Biochemist: Which surface of the target does the binder cover? The target is a CoA-binding protein from Clostridia: MEDLIQQMLSKKVWAVIGSFSGEGKYAYKIFKNLKKLGYRVFPINPKIKNVDGDTCYPDLESLPQIPEVVNLVTPPQVTEKIVGECIRLGIKYIWMQPGAESERAIKTAQNAGLNVIHDACVYSLTR

The starting binder is a nanobody: QVQLVESGGGLVQAGGSLRLSCTASGYTFTALIMAWYRQAPGKERELVAAITIPGSTNYADSVKGRFTISRDNTKNTVSLQMDSLKPEDTAVYYCNAKFVNFRRRGLEDFWGQGTQVTVSS

Structure prediction before any mutation:
């Protein structure tokens, strides 16, 4: 939904969850592009400590503040787990990148009243 | 159809100030980036200042410290406060807005008609 995309792009604090291991990784592309646009972007991956000199956090709970939007570049089963974390933390906006979604993850988030994008790429829309 | 309307141009003495304003209308979405460009006679159009939705700014070196860009996201309005004006700032100033193009993906540029700023010695 275009209106929901605009609502999320109007938020200032984001988390991006995925792999940041190189320029070919969409989580890395999204992180760099959102930072270039001036968003406050927390990269999340449990296996690394930094991305381009920025602190990389192991999970949402370790962030220094609750993000307004969570962008998911994760396998569907990981997405399902993270949706539960978003609900517990009161995060209202979830953006599942192409390939990160599942029917279960989408329904769980929507049934909890979260706003979900699951058919758009934030990098393609904003580059 | 998105329409950009500039205002605030005019004639001012060197050392003076002007405030430009521009509103993007005809669209309910917020512009991802709003900017001011300028073009002096015989020269290429150049970026003066840009501002993004979250408020990140970028300025041409020639105007840093003298010009301030700001925006109102709810009205799609961008302003340029121009202080300590110099004759070299004389140009037509153009408002620019970049919106997400949901059909084609990516960004689509819209331009105003321009407003003349003349700085006399």
């Amino acid at each position: 939904m275009e209106d929901l995309i605009q609502q999320m792009l109007s938020k200032k604090v984001w988390a991006v969850i995925g792999s940041f291991s190189g320029e070919g990784k969409y989580a890395y592309k999204i992180f760099k592009n959102l930072k270039k646009l001036g968003y406050r972007v927390f990269p999340i991956n449990p296996k690394i400590k930094n991305v381009d000199g920025d602190t990389c956090y192991p999970d949402l709970e370790s962030l220094p503040q609750i993000p307004e939007v969570v962008n998911l570049v994760t396998p569907p089963q990981v997405t399902e787990k993270i949706v539960g974390e978003c609900i517990r933390l009161g995060i209202k906006y979830i953006w599942m990148q192409p390939g990160a979604e599942s029917e279960r993850a989408i329904k769980t988030a929507q049934n909890a009243g979260l706003n979900v994008i699951h058919d758009a790429c934030v990098y393609s829309l904003t580059r | 159809q998105v329409q950009l309307v500039e205002s605030g141009g005019g004639l001012v003495q060197a050392g003076g100030s002007l405030r430009l304003s521009c509103t993007a209308s005809g669209y309910t979405f917020t512009a991802l980036i709003m900017a001011w460009y300028r073009q002096a006679p015989g020269k290429e159009r150049e970026l003066v200042a840009a501002i993004t939705i979250p408020g990140s700014t970028n300025y041409a070196d020639s105007v840093k410290g003298r010009f301030t860009i700001s925006r109102d996201n709810t009205k799609n309005t961008v302003s340029l406060q121009m202080d300590s004006l110099k004759p070299e700032d004389t140009a037509v100033y153009y408002c620019n807005a970049k919106f997400v193009n949901f059909r084609r993906r990516g960004l689509e540029d819209f331009w105003g008609q321009g407003t003349q700023v003349t700085v006399s010695s």

Structural biologist: It covers the target's first helix, around Glu2 and Gln6, the loop through Lys12, the stretch from Leu37 to Tyr39, and the C-terminal Ser124 to Arg127. Numbering is sequential along each chain, with no antibody scheme. Nothing here is measured; structures and outcomes alike are predictions.

Biochemist: The first trial is p.Leu107Tyr. The binder's Leu107, in CDR3, only grazes the target's Leu125, Thr126 and Arg127. Does binding survive intact?

Structural biologist: No, it is predicted to weaken. The tyrosine hydrogen-bonds to the backbone of Thr126, but the binder's Leu32 loses Leu37 and Thr126, and its Arg105 comes close to the target's like-charged Arg127. Those costs probably outweigh the new bond. The starting design remains the incumbent, our best so far.

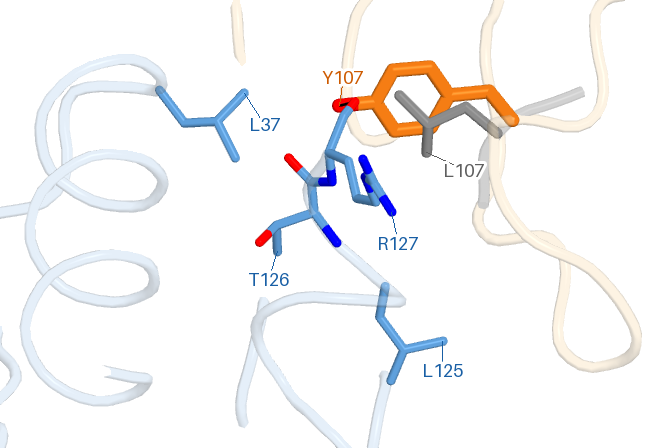
p.Leu107Tyr beside target Leu125, Thr126 and Arg127, with the old side chain gray, the new one orange and target residues blue. Each close-up shows one of several predicted models, with close polar atoms joined by dashes; some don't hold up in repeat predictions, and the text doesn't count them.

Biochemist: In CDR1, Leu32 rests against the target's Leu37 and Thr126. If the incumbent acquires p.Leu32Gly, which way does binding move?

Structural biologist: Sharply downward, most likely, and no reliable pose emerges. Glycine removes the hydrophobic side chain and loosens the backbone, and either could unsettle the interface.

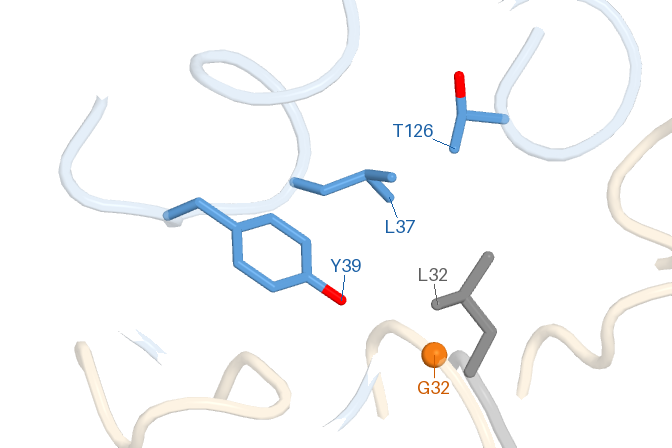
p.Leu32Gly with target Leu37, Tyr39 and Thr126.

Biochemist: Next is p.Arg105Ile + p.Leu107Met, at CDR3 residues that only brush the target's C-terminal end. Does the target get a stronger partner?

Structural biologist: No, a weaker one by prediction. Ile105 lies against Arg127, while Met107 skims Thr126 and Arg127. The binder's Gly106 loses its backbone hydrogen bond to Ser124, and Leu32 loses its packing. Those losses may explain the drop, but neither substitution can be singled out.

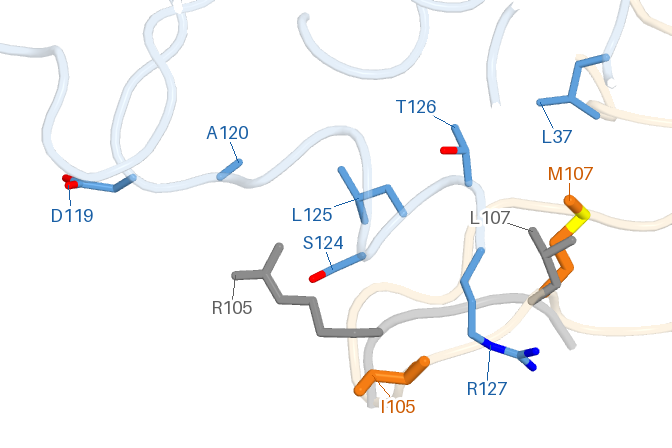
p.Arg105Ile + p.Leu107Met near target Ser124, Leu125, Thr126 and Arg127.

Biochemist: Thr52 in CDR2 touches the target's Leu37 and hydrogen-bonds to its backbone. Does p.Thr52Met favour binding or disfavour it?

Structural biologist: Neither, the predictions suggest, so the incumbent stays. Methionine keeps the Leu37 contact but has no hydroxyl for that bond. Meanwhile the binder's Gly106 gains a backbone bond with Leu125, and Leu107 settles against Thr126, perhaps balancing the loss.

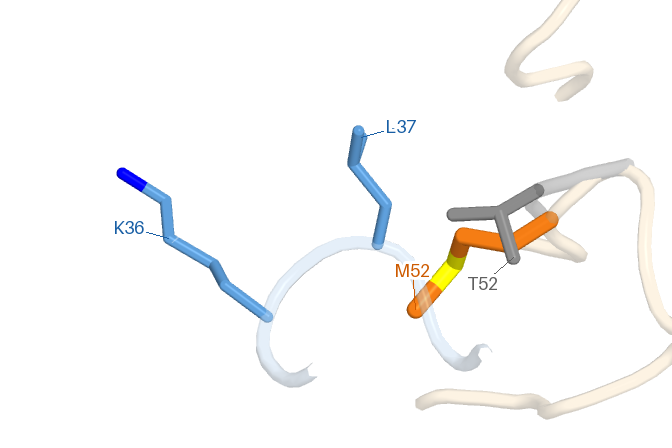
p.Thr52Met beside target Lys36 and Leu37.

Biochemist: Pro54, also in CDR2, sits against the target's Lys12, Gly38 and Tyr39. Is p.Pro54Phe affinity-enhancing, affinity-reducing or affinity-neutral?

Structural biologist: Affinity-enhancing, as modelled, and it becomes the incumbent. Phenylalanine keeps those neighbours and extends to Ser10 and Lys11. A broad ring plausibly suits the lysines' hydrocarbon stems and the nearby tyrosine. The binder's Leu107 also gains packing on Thr126 and a backbone bond with Arg127, although Thr52 loses its hydrogen bond, Leu32 leaves Thr126 and Ile53 leaves Ser10.

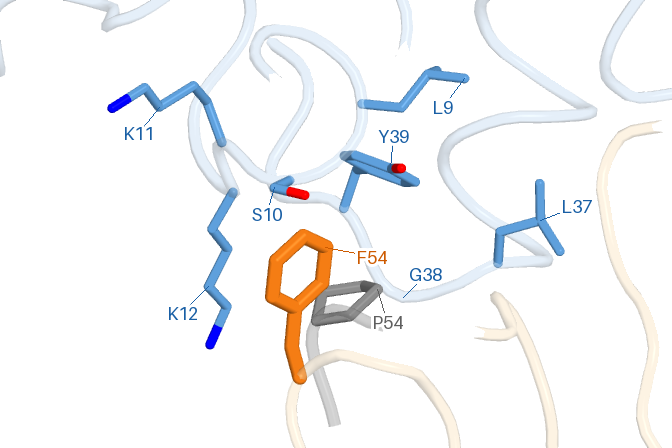
p.Pro54Phe among target Ser10, Lys11, Lys12, Gly38 and Tyr39.

Biochemist: In this incumbent, Phe29 of CDR1 lies on the target's Glu2 and Gln6, and Arg105 on Ser124. Would it bind better or worse after p.Phe29Leu + p.Arg105Leu?

Structural biologist: Worse, according to the prediction. Leu29 keeps only Gln6, Leu105 still meets Ser124, and the binder's Phe54 slips off Gly38. These modest shifts don't reveal which substitution is responsible.

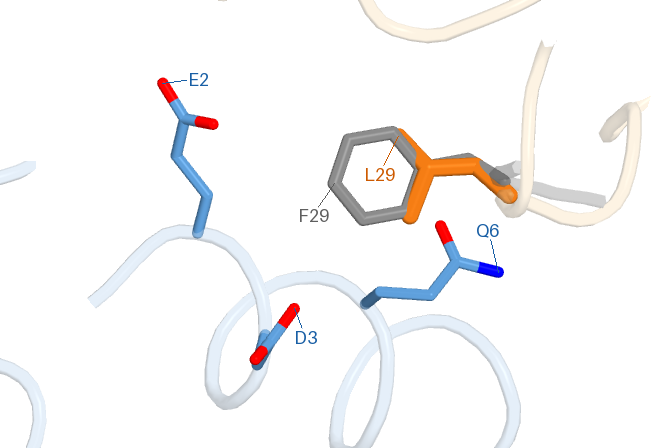
p.Phe29Leu facing target Glu2, Asp3 and Gln6.

Biochemist: Now p.Phe54Leu + p.Arg105Lys, replacing the ring that spans the target's Ser10 to Tyr39 patch and the arginine on Ser124. Does binding come through intact?

Structural biologist: No, it is expected to weaken greatly. Leu54 reaches only Lys12 and Tyr39, and Lys105 makes just glancing contacts, though Thr52 regains its bond to Leu37. Reduced coverage at position 54 is a plausible cause, but the lysine may contribute.

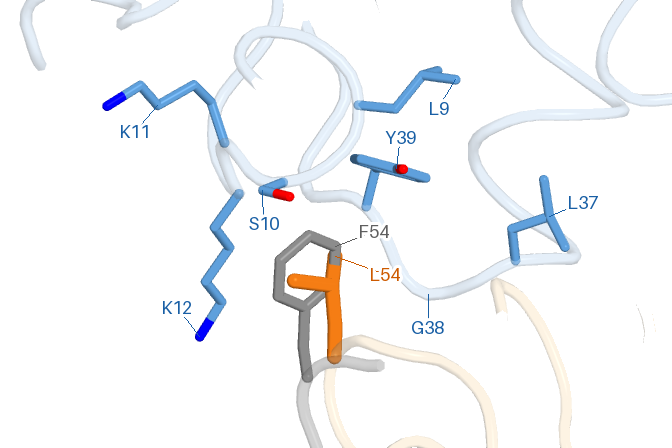
p.Phe54Leu with target Ser10, Lys11, Lys12, Gly38 and Tyr39.

Biochemist: Leu32 contacts the target's Leu37, while Phe102 in CDR3 contacts Glu2, Ile5 and Leu125. Suppose the incumbent takes on p.Leu32His + p.Phe102Tyr. Where does binding go?

Structural biologist: Far down, most likely. His32 turns to Tyr39 and hydrogen-bonds with it, while Tyr102 keeps Glu2 but trades Ile5 and Leu125 for Gln6. The binder's Val100 gains Leu9, and Phe29 loses Glu2. Both new side chains are more polar and leave hydrophobic partners, which may be the shared problem.

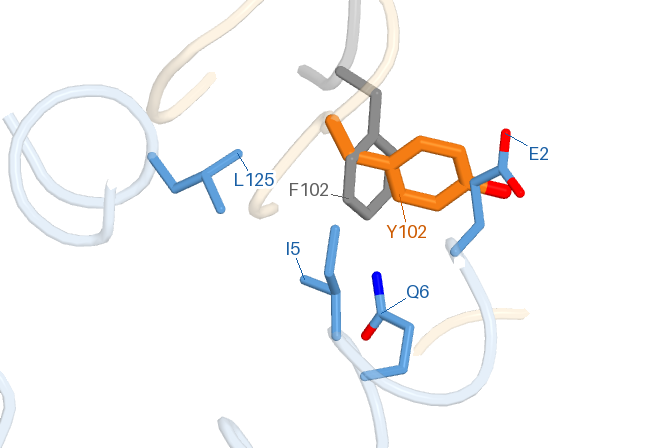
p.Phe102Tyr with target Glu2, Ile5, Gln6 and Leu125.

Biochemist: Thr30 in CDR1 now scarcely reaches the target's Gln6, while Leu107 lies on Thr126 and shares a backbone bond with Arg127. Does p.Thr30His + p.Leu107Asp make a stronger partner?

Structural biologist: No, a much weaker one is predicted. His30 only grazes Gln6 and Ser10, and Asp107 holds no stable contact, despite a charge that might have suited Arg127. Gly106 loses its bond to Ser124, and Phe54 loses Gly38. Bonds from the binder's Thr52 and Lys98 to the target backbone apparently cannot compensate. I suspect the loosened CDR3, though the histidine is not tested alone.

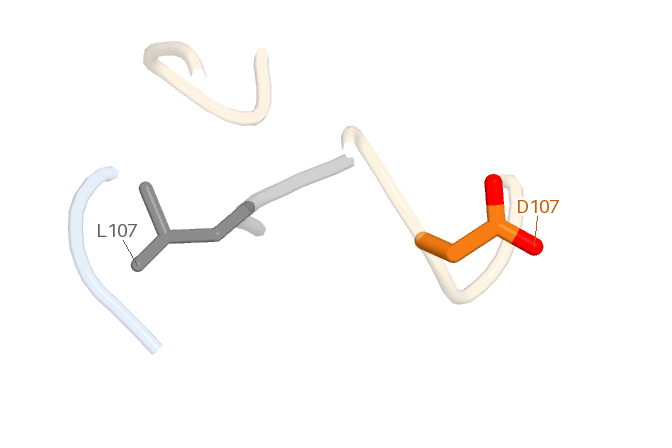
p.Leu107Asp, with the old binder laid onto the new pose and no target residue close enough to draw.

Biochemist: What about p.Phe29Gln, replacing the ring on the target's Glu2 and Gln6? Is that favourable or unfavourable?

Structural biologist: Unfavourable for predicted binding. Gln29 retains only Gln6. The binder's Thr52 recovers its bond to Leu37, but Phe102 loses Leu125 and Leu107 loses its bond with Arg127. The cost may therefore lie partly in CDR3, away from the substitution.

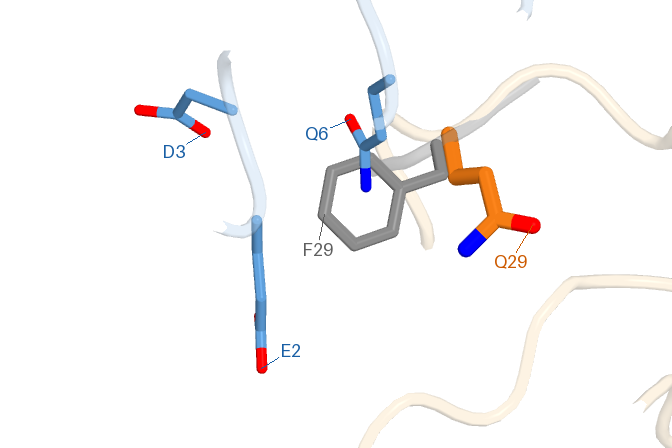
p.Phe29Gln facing target Glu2, Asp3 and Gln6.

Biochemist: Leu32 meets the target's Leu37, and Val100 in CDR3 meets Leu125. How would you categorise p.Leu32Ile + p.Val100Ile?

Structural biologist: Affinity-reducing, as computed. Ile32 still touches Leu37, while Ile100 moves from Leu125 to Leu9. Both substitutions preserve hydrophobicity, so shape probably matters at one or both positions.

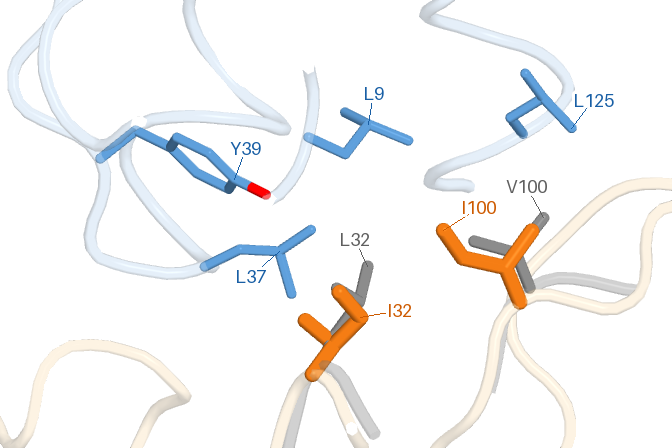
p.Leu32Ile + p.Val100Ile with target Leu9, Leu37, Tyr39 and Leu125.

Biochemist: Would the binder do better or worse with p.Leu32Trp, putting an indole where leucine meets the target's Leu37?

Structural biologist: Far worse, the prediction says. There is no trustworthy pose to read contacts from, but the rigid double ring may be too bulky for the space.

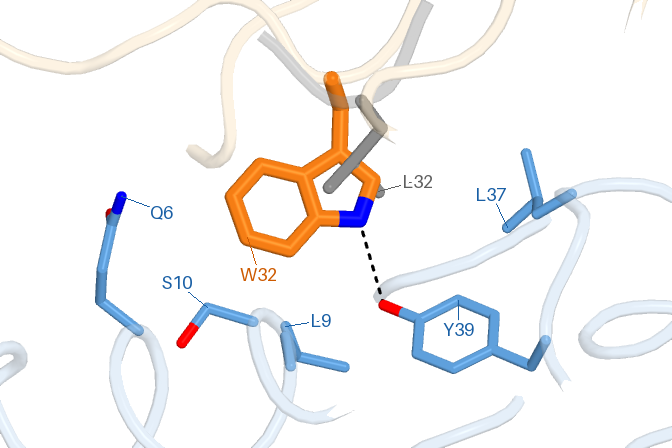
p.Leu32Trp near target Leu9, Leu37 and Tyr39.

Biochemist: Does binding survive p.Leu32Tyr, at that same contact with Leu37?

Structural biologist: No, it is predicted to fall steeply, and the pose is again uncertain. A flat ring with a hydroxyl presumably fits poorly where a branched aliphatic side chain sits.

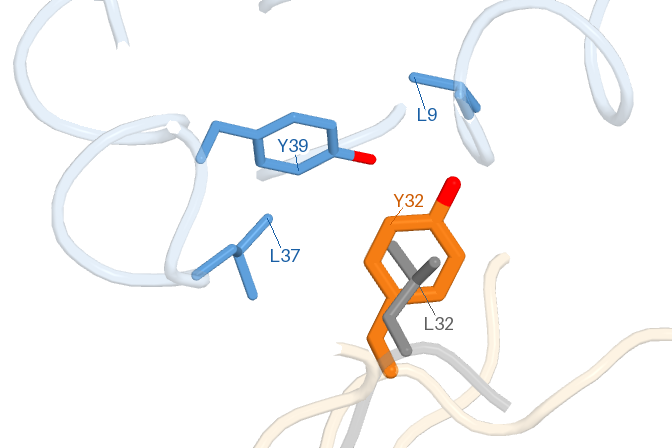
p.Leu32Tyr near target Leu9, Leu37 and Tyr39.

Biochemist: And if that leucine against Leu37 is replaced through p.Leu32Arg, which direction does binding take?

Structural biologist: Strongly downward, most likely, with no dependable pose. Burying a charge beside the target's leucine would be costly. Taken together, the variants at position 32 suggest a need for both leucine's shape and its nonpolar character.

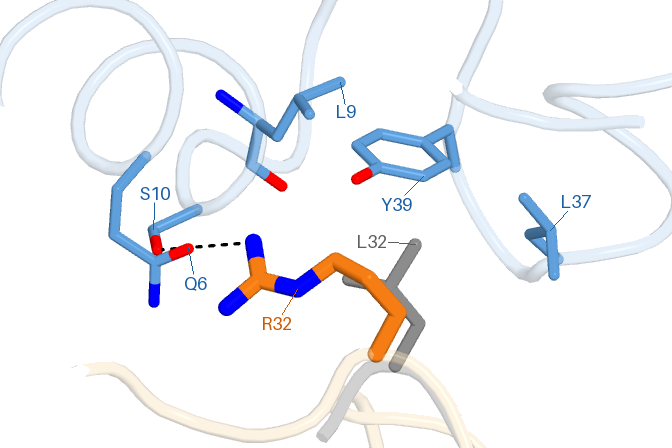
p.Leu32Arg near target Leu9, Leu37 and Tyr39.

Biochemist: Phe29 lies on the target's Glu2 and Gln6, and Thr52 touches Leu37, without a hydrogen bond in this incumbent. Does p.Phe29Gly + p.Thr52Met give the target a stronger partner?

Structural biologist: Yes, a stronger one by prediction, and it becomes the incumbent. Gly29 hardly touches Gln6, but the binder's Tyr27 now hydrogen-bonds to that residue. Met52 rests on Leu37, Leu32 regains Thr126 and Ile53 gains Tyr39, while Phe54 loses Gly38. Glycine may let CDR1 rearrange in a way that leucine and glutamine do not. Still, methionine alone was neutral only in the starting design, and glycine is never tested alone, so the credit belongs to the pair.

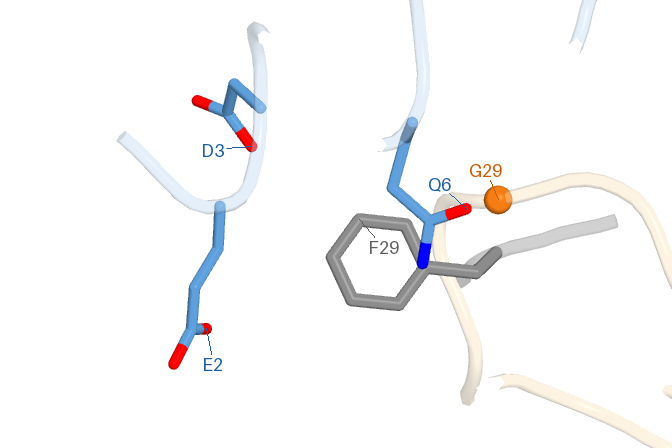
p.Phe29Gly facing target Glu2, Asp3 and Gln6.

Biochemist: Which design is best overall?

Structural biologist: That one, carrying p.Phe29Gly + p.Thr52Met + p.Pro54Phe. It is predicted to bind far better than the start, with a confidently modelled interface. Its sequence is: QVQLVESGGGLVQAGGSLRLSCTASGYTGTALIMAWYRQAPGKERELVAAIMIFGSTNYADSVKGRFTISRDNTKNTVSLQMDSLKPEDTAVYYCNAKFVNFRRRGLEDFWGQGTQVTVSS

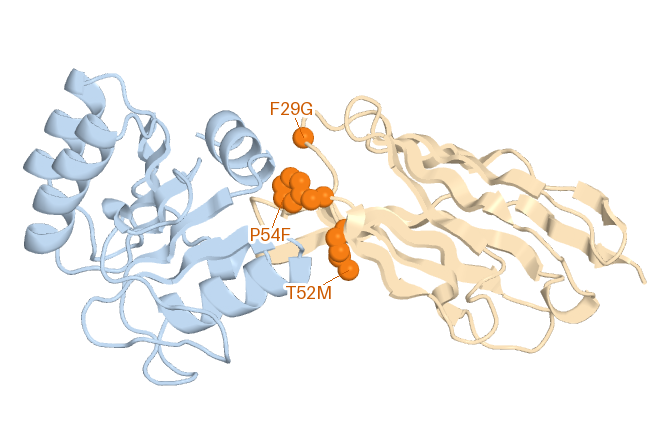
The final complex, with the target pale blue, the binder pale orange and side chains that differ from the start as orange spheres.

Biochemist: So what does this target want from a binder?

Structural biologist: The predictions favour broad, mostly nonpolar packing, supported by hydrogen bonds. In CDR2, they favour an aromatic ring at 54 against the target's Ser10, Lys11, Lys12 and Tyr39, with hydrophobic Met52 on Leu37 and Ile53 on Tyr39. In CDR1, they favour leucine at 32, finally resting on Thr126, and Ile33 on Leu37. Glycine at 29 works alongside Met52, with Tyr27 bonding to Gln6.

In CDR3, they favour Phe102 on the target's first helix, Val100 on Leu125 and Leu107 on Thr126. Arg105 stays against Ser124, and the backbones of Gly106 and Leu107 bond to Ser124 and Arg127.

They argue against glycine, aromatic rings or charge at 32, glutamine at 29 and tyrosine at 107. More tentatively, since these come in pairs, avoid a smaller side chain at 54, added polarity at 102 and an acid at 107. A new hydrogen bond is unlikely to help if it costs the hydrophobic packing around it.